Side-chain changes in a minibinder against archease

This site on archease from Candidatus Thermoplasmatota posed a problem of mixed chemistry. Hydrophobic side chains sat among acidic and basic ones, so a binder had to cover the greasy patches without stranding charges away from water or a partner. The starting point was a helical minibinder of 66 residues. All structures and outcomes here came from computer predictions of the interface, with nothing measured.

Target sequence: MGMRPRYKILEHTADVGIEVEEEGLERALETAVLAMFDLMLDLEKVEPKEERVVEVGGEDLGDLVVSLLEEFLFLLDTEGFVPREVRVLELSLDPPRVRVMARGERADPRRHGIHLEVKAVTRHMLEVDPRGRLRILFDV

Starting binder: PTLAERIAALEASLNEQLRPTRIGYFQALWKSDGGDEETERIYQDFLAKVKPIMEDFARKLAAILQ

Backbone model:
């Protein structure tokens, strides 16, 4: 189903960001990945055709969140992959590590309505609550 | 420069190459009529441009970490 992720858009100076509130950290991570892409394109137009498995670690939860989002930006830059669905397969808090499965497809700028570039995930004003609240700013 | 500074500079150089390469790929797709064969050719050209960028990054990183 083409459900859109639940998040609030943040605008602060020249930056754009998201605020995510979910039931638990796993859901929040899933939503954060999808929200980042929903800023860039029409996420509902992406089809879940191809699978990717992503595993990242971090020094703490904030670093883990940034690393996960950056890994998806890396997939876009090296493979043209855009996720439609994200599911956490494994999450560890000590040490911080997450493994996710994503289903999506190759980016199609016209069909997907690509309209915003996220250059980087920032740590500026980063907030990560393990109960499922995230606040993340992007360099656009 | 410190090890960390050398790695950060290498990552910045990587991003300076990857981002325009992906933008070029998107531009080629915008110009295409969307035929399956042309779309696949454009994608393979994109991958072919990414590959040497990633190989160069890997070599330089390995040299820094020795």
């Amino acid at each position: 189903m083409g459900m859109r992720p639940r998040y609030k858009i943040l605008e602060h100076t020249a930056d754009v960001g998201i605020e995510v509130e979910e039931e638990g950290l796993e859901r929040a991570l899933e939503t954060a990945v999808l929200a980042m892409f929903d800023l860039m394109l029409d996420l509902e137009k992406v089809e879940p055709k191809e699978e990717r498995v992503v595993e990242v670690g971090g020094e703490d939860l904030g670093d883990l969140v940034v690393s996960l989002l950056e890994e998806f930006l890396f997939l876009l830059d090296t493979e043209g992959f855009v996720p439609r669905e994200v599911r956490v397969l494994e999450l560890s808090l000590d040490p911080p590590r997450v493994r996710v499965m994503a289903r999506g497809e190759r980016a199609d700028p016209r069909r997907h309505g690509i309209h915003l570039e996220v250059k980087a995930v920032t740590r500026h004003m980063l907030e990560v609550d393990p109960r499922g609240r995230l606040r993340i700013l992007f360099d656009v | 420069p410190t090890l960390a500074e050398r790695i950060a500079a290498l990552e910045a150089s990587l991003n300076e190459q990857l981002r325009p390469t992906r933008i070029g790929y998107f531009q080629a797709l915008w110009k295409s009529d969307g035929g399956d064969e042309e779309t696949e050719r454009i994608y393979q050209d994109f991958l072919a441009k990414v590959k040497p960028i990633m190989e160069d990054f890997a070599r330089k990183l390995a040299a820094i970490l020795q």

In the starting model, the binder's first helix ran from L18, against target F74 and T78, to F26, L29 and W30, around target P109. Between them, binder R22 formed salt bridges with target D77 and E117. The second helix supplied E40, Y43, F46, V50 and M54. Each variant was built on the running best and compared with it.

1. F26W together with D33S was predicted to be beneficial. In the first helix, binder F26 had rested against target A107, P109 and I114. Tryptophan kept those neighbours and also reached L76, plausibly filling the hydrophobic patch more fully. Loop position 33 made no lasting contact as either residue. Elsewhere, binder L29 gained contact with target D108 and R110, and a hydrogen bond to R110 formed from binder T39 while the one from the W30 backbone disappeared. Neither change could be credited alone, and both were carried forward.

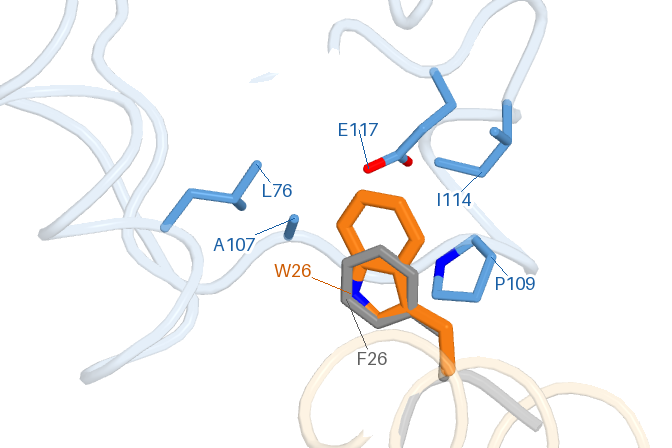
F26W, with the old side chain in gray, the new one in orange, and target L76, A107, P109, I114 and E117 in blue. In every panel, a dashed line is a polar contact in that particular model; the text counts only contacts that most of the models share.

2. L29M, in the first helix, was predicted to be strongly deleterious. Leucine had touched target D108, P109 and R110, but methionine missed R110. Binder W26 also lost target A107, and T39 lost its bond to R110. New hydrogen bonds from binder Y25 and S32 apparently did not compensate. Branched leucine may have fitted this surface better than a flexible, linear chain, and it stayed.

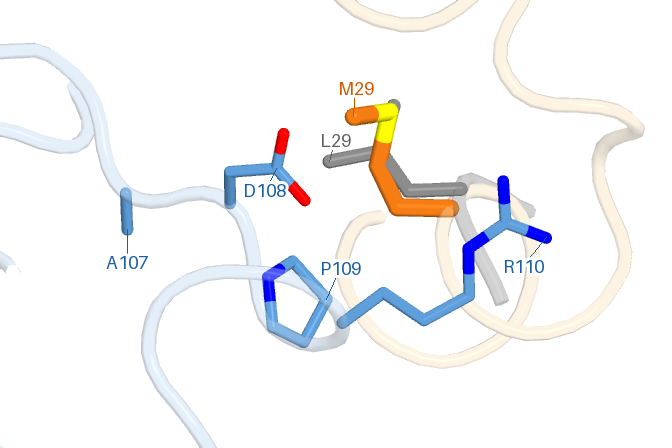
L29M beside target A107, D108, P109 and R110.

3. For G34E, the predicted effect was highly deleterious. This binder loop glycine had only grazed target R110. Glutamate lay against that arginine but formed no salt bridge, and binder L29 lost target D108. Glycine permits backbone angles that other residues resist, so the loop may have been strained. The change was dropped.

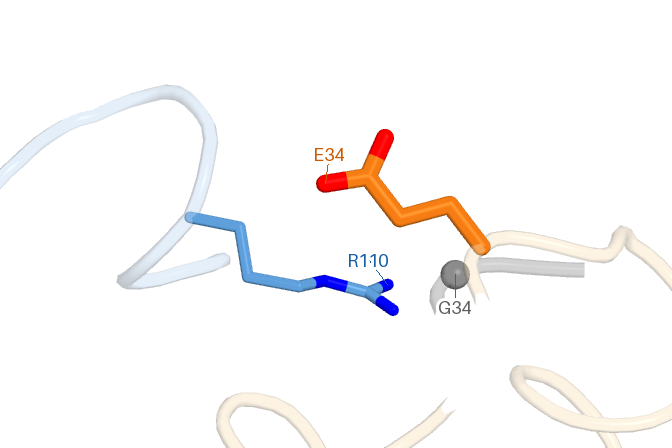
G34E next to target R110.

4. Y43E was predicted to be severely deleterious and was discarded. From the binder's second helix, tyrosine had hydrogen-bonded to the backbone of target E79 and leaned on R106. The variant could not be placed reliably on the target, so its contacts were unknown. Losing the broad ring and bringing an acid near E79 could both have hurt.

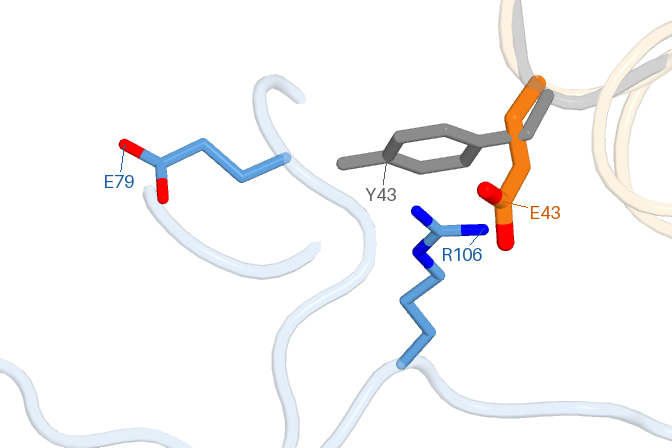
Y43E laid onto the earlier design's pose, with target E79 and R106.

5. Y43F was predicted to be strongly deleterious as well. Phenylalanine kept the ring but lacked the hydroxyl that had bonded to the target E79 backbone, and no trustworthy binding mode emerged. A plain phenyl ring seemed insufficient between target E79 and R106, so tyrosine remained.

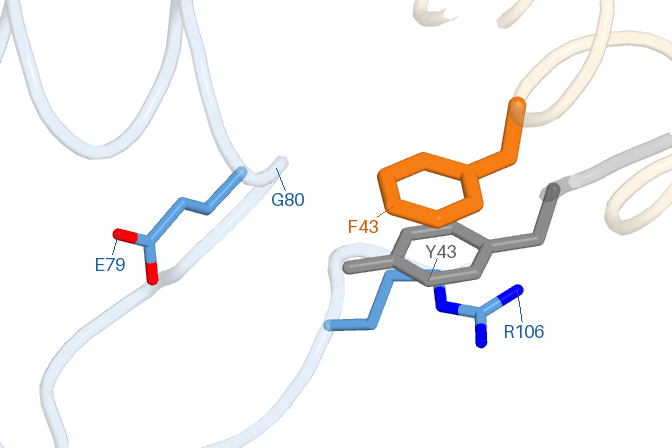
Y43F near target E79, G80 and R106.

6. With L18H, the prediction was a large deleterious effect. Leucine in the binder's first helix had covered target F74 and T78, whereas the histidine variant had no dependable docked structure. A polar imidazole was probably a poor cover for this largely nonpolar spot, and leucine was retained.

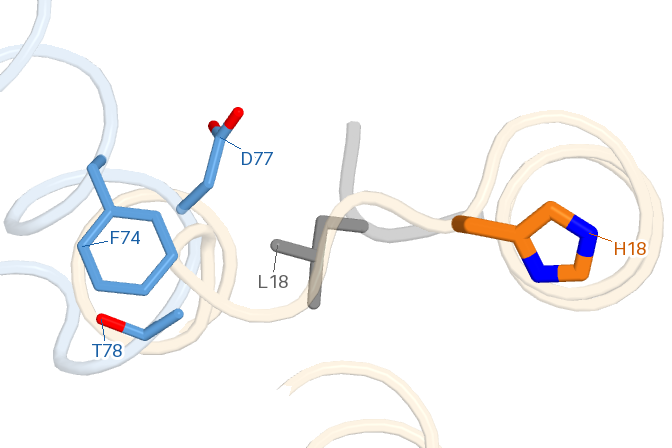
L18H overlaid on the earlier design's pose, with target F74, D77 and T78.

7. R22V was predicted to be very deleterious and was not kept. The binder arginine had done double duty, lying along target L76 and D77 while pairing its charge with D77 and E117. Valine offered neither the reach nor the charge, and it favors helices less. Any of these could explain why the model found no convincing placement.

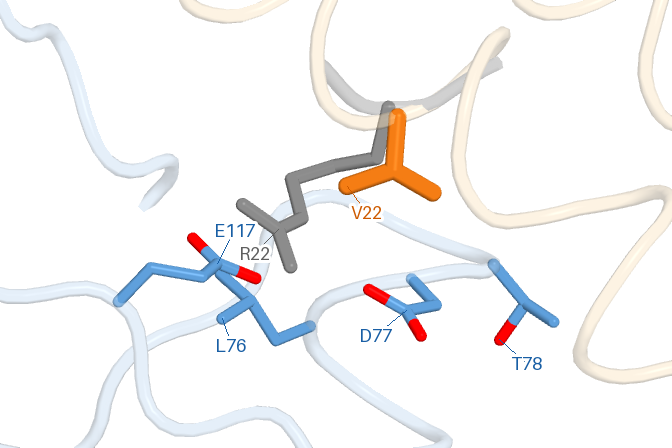
R22V in the earlier design's pose, beside target L76, D77, T78 and E117.

8. The pair L29Q and E40K was predicted to be sharply deleterious, leaving the running best unchanged. Binder L29 had sat against target D108, P109 and R110, and binder E40 had formed a salt bridge with target R106. The variant made the first position polar and reversed the charge of the second. Its placement was uncertain, and either change might have been responsible.

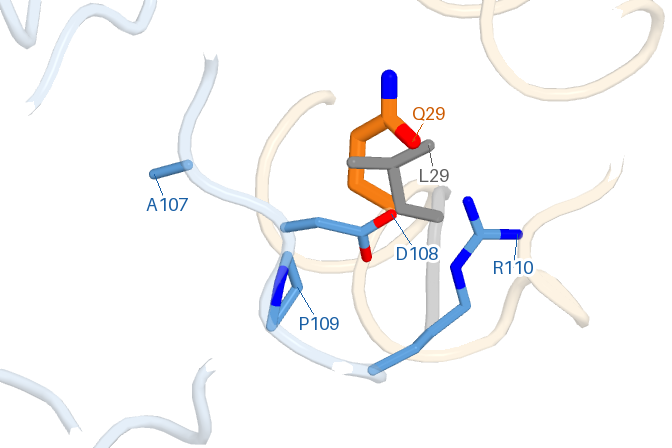
L29Q superimposed on the earlier design's pose, with target A107, D108, P109 and R110.

9. G34L was predicted to be strongly deleterious. The binder glycine had sat at the fringe of target R110, and with leucine the complex could not be modelled with confidence. Since acidic and hydrophobic replacements had both fared badly, loop geometry or lack of room seemed a likelier cause than charge. Glycine stayed.

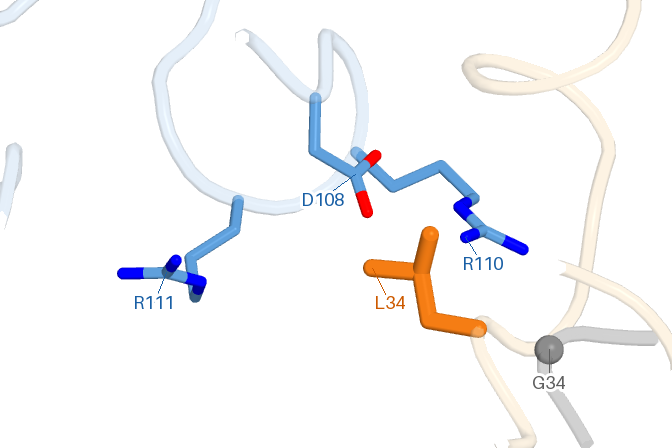
G34L set in the earlier design's pose, near target D108, R110 and R111.

10. Combining L14D with E40L was predicted to be highly deleterious, and neither was kept. Binder L14 had only brushed target F74, but aspartate put a charge near that ring and may have weakened the first helix. Leucine at binder position 40 could not pair with target R106. With no reliable complex to inspect, the two effects could not be separated.

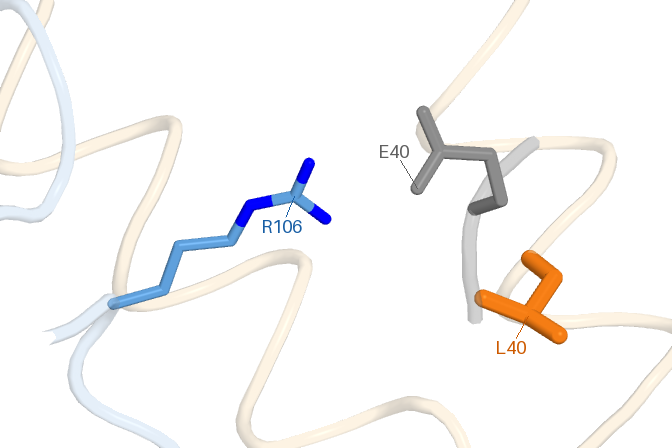
E40L laid over the earlier design's pose, with target R106.

11. W30E was predicted to be beneficial and joined the running best. At this position in the binder's first helix, tryptophan and glutamate both touched target P109, so the contacts did not explain the gain. An acid may have suited the neighbourhood of target R110, although no salt bridge appeared.

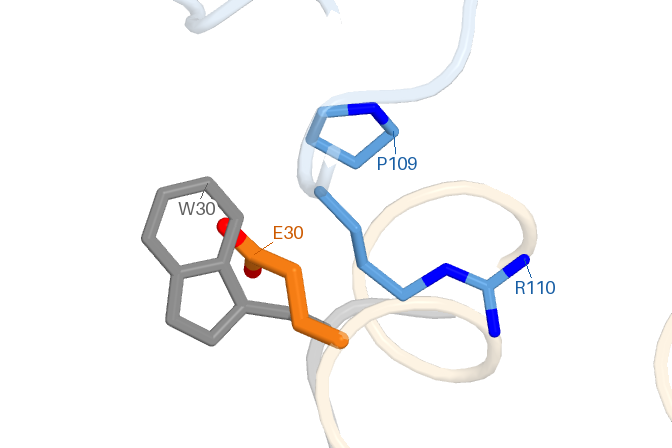
W30E beside target P109 and R110.

12. Next came F46M, which was predicted to be severely deleterious. In the binder's second helix, phenylalanine had lain on target T78 and E79, while methionine touched D77 instead. The first helix's contacts shifted too. Binder L18 lost target T78, R19 lost E117, and the R22 salt bridge to E117 broke, despite new contacts with target L73 and K119. The rigid ring may have helped hold the whole binder in register, so it was left in place.

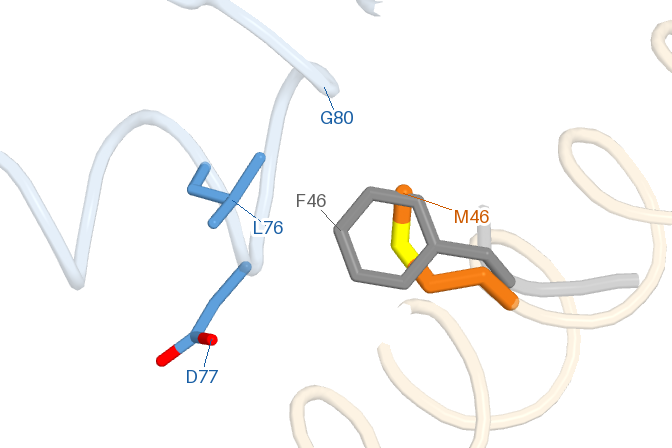
F46M with the old binder laid onto the new pose, near target L76, D77 and G80.

13. W26F with L29K was predicted to be strongly deleterious and was set aside. Binder W26 had spanned target L76, A107, P109 and I114. Binder L29 had rested on target D108, P109 and R110, its backbone by now hydrogen-bonded to R110. No credible binding mode was found. Phenylalanine had been compatible with a docked complex at the start, which cast suspicion on lysine beside the target arginine, but that change was never tested alone.

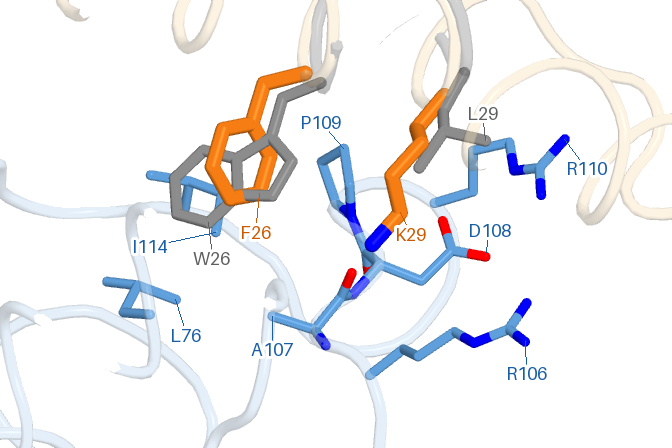
W26F and L29K on the earlier design's pose, with target L76, R106, A107, D108, P109, R110 and I114.

14. G35S was predicted to be neutral and was not carried forward. Neither residue made a persistent target contact. This binder loop position appeared to tolerate a small polar side chain.

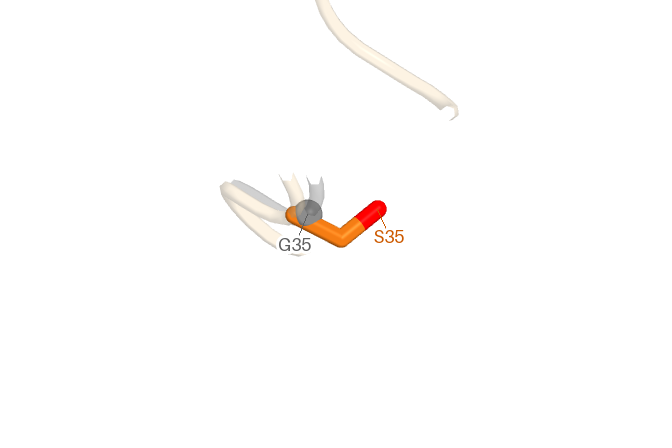
G35S, with no target residue close enough to be drawn.

15. The prediction for P20N was beneficial, and it entered the running best. Neither residue made steady contact with the target, while binder L18 lost a contact with target D77 and binder R19 one with E117. The contacts therefore offered no explanation. Proline lacks the backbone NH used in helical hydrogen bonding, so replacing it may have relaxed the first helix.

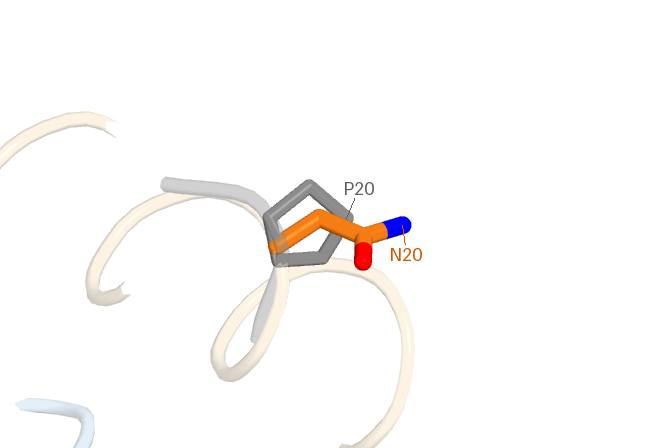
P20N, with no target residue near enough to appear.

16. Y43W was predicted to be neutral, so tyrosine stayed. Tryptophan still lay against target E79 and R106 but lacked the hydrogen bond to the E79 backbone. The binder also lost its E40 salt bridge to target R106, its L29 contact with D108 and its F46 contact with D77. The tyrosine bond was thus replaceable, perhaps because the larger indole compensated in a way that phenylalanine and glutamate could not.

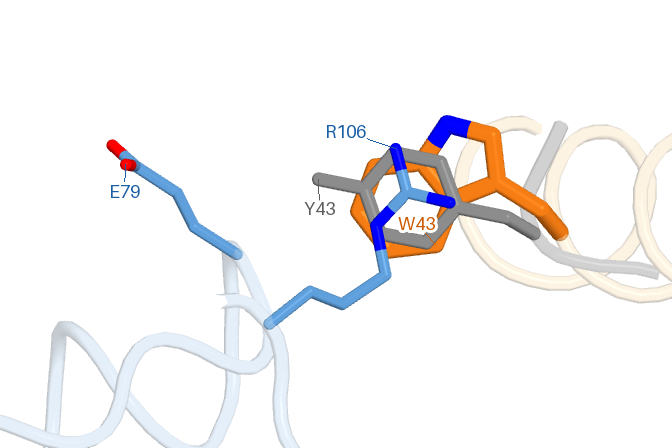
Y43W beside target E79 and R106.

The best design overall carried P20N, F26W, W30E and D33S. It was predicted to bind far better than the start, with a confidently modelled interface.

Final binder: PTLAERIAALEASLNEQLRNTRIGYWQALEKSSGGDEETERIYQDFLAKVKPIMEDFARKLAAILQ

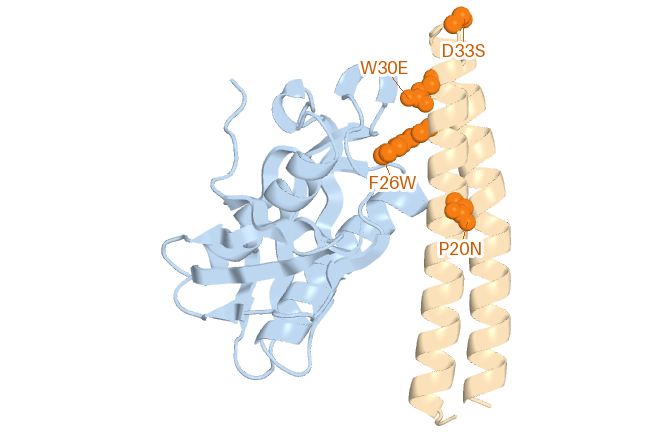
The whole final complex, with the target in pale blue, the binder in pale orange and side chains that differ from the start as orange spheres.

For this target, the predictions favored a hydrophobic L18 on target F74 and T78, a long, positive R22 reaching target D77 and E117, and a rigid aromatic F46 over target D77 to E79. Binder position 43 called for tyrosine or tryptophan against target E79 and R106. Around target P109, they favored branched L29, glutamate over tryptophan at 30, and W26, although its support came only from paired changes. Binder E40 complemented target R106 but was never changed alone, and V50 and M54 covered target T78 and F74 without being tested. The things to avoid were histidine at 18, a short, uncharged residue at 22, methionine at 29 or 46, phenylalanine or glutamate at 43, sizeable side chains in place of G34, and proline at 20.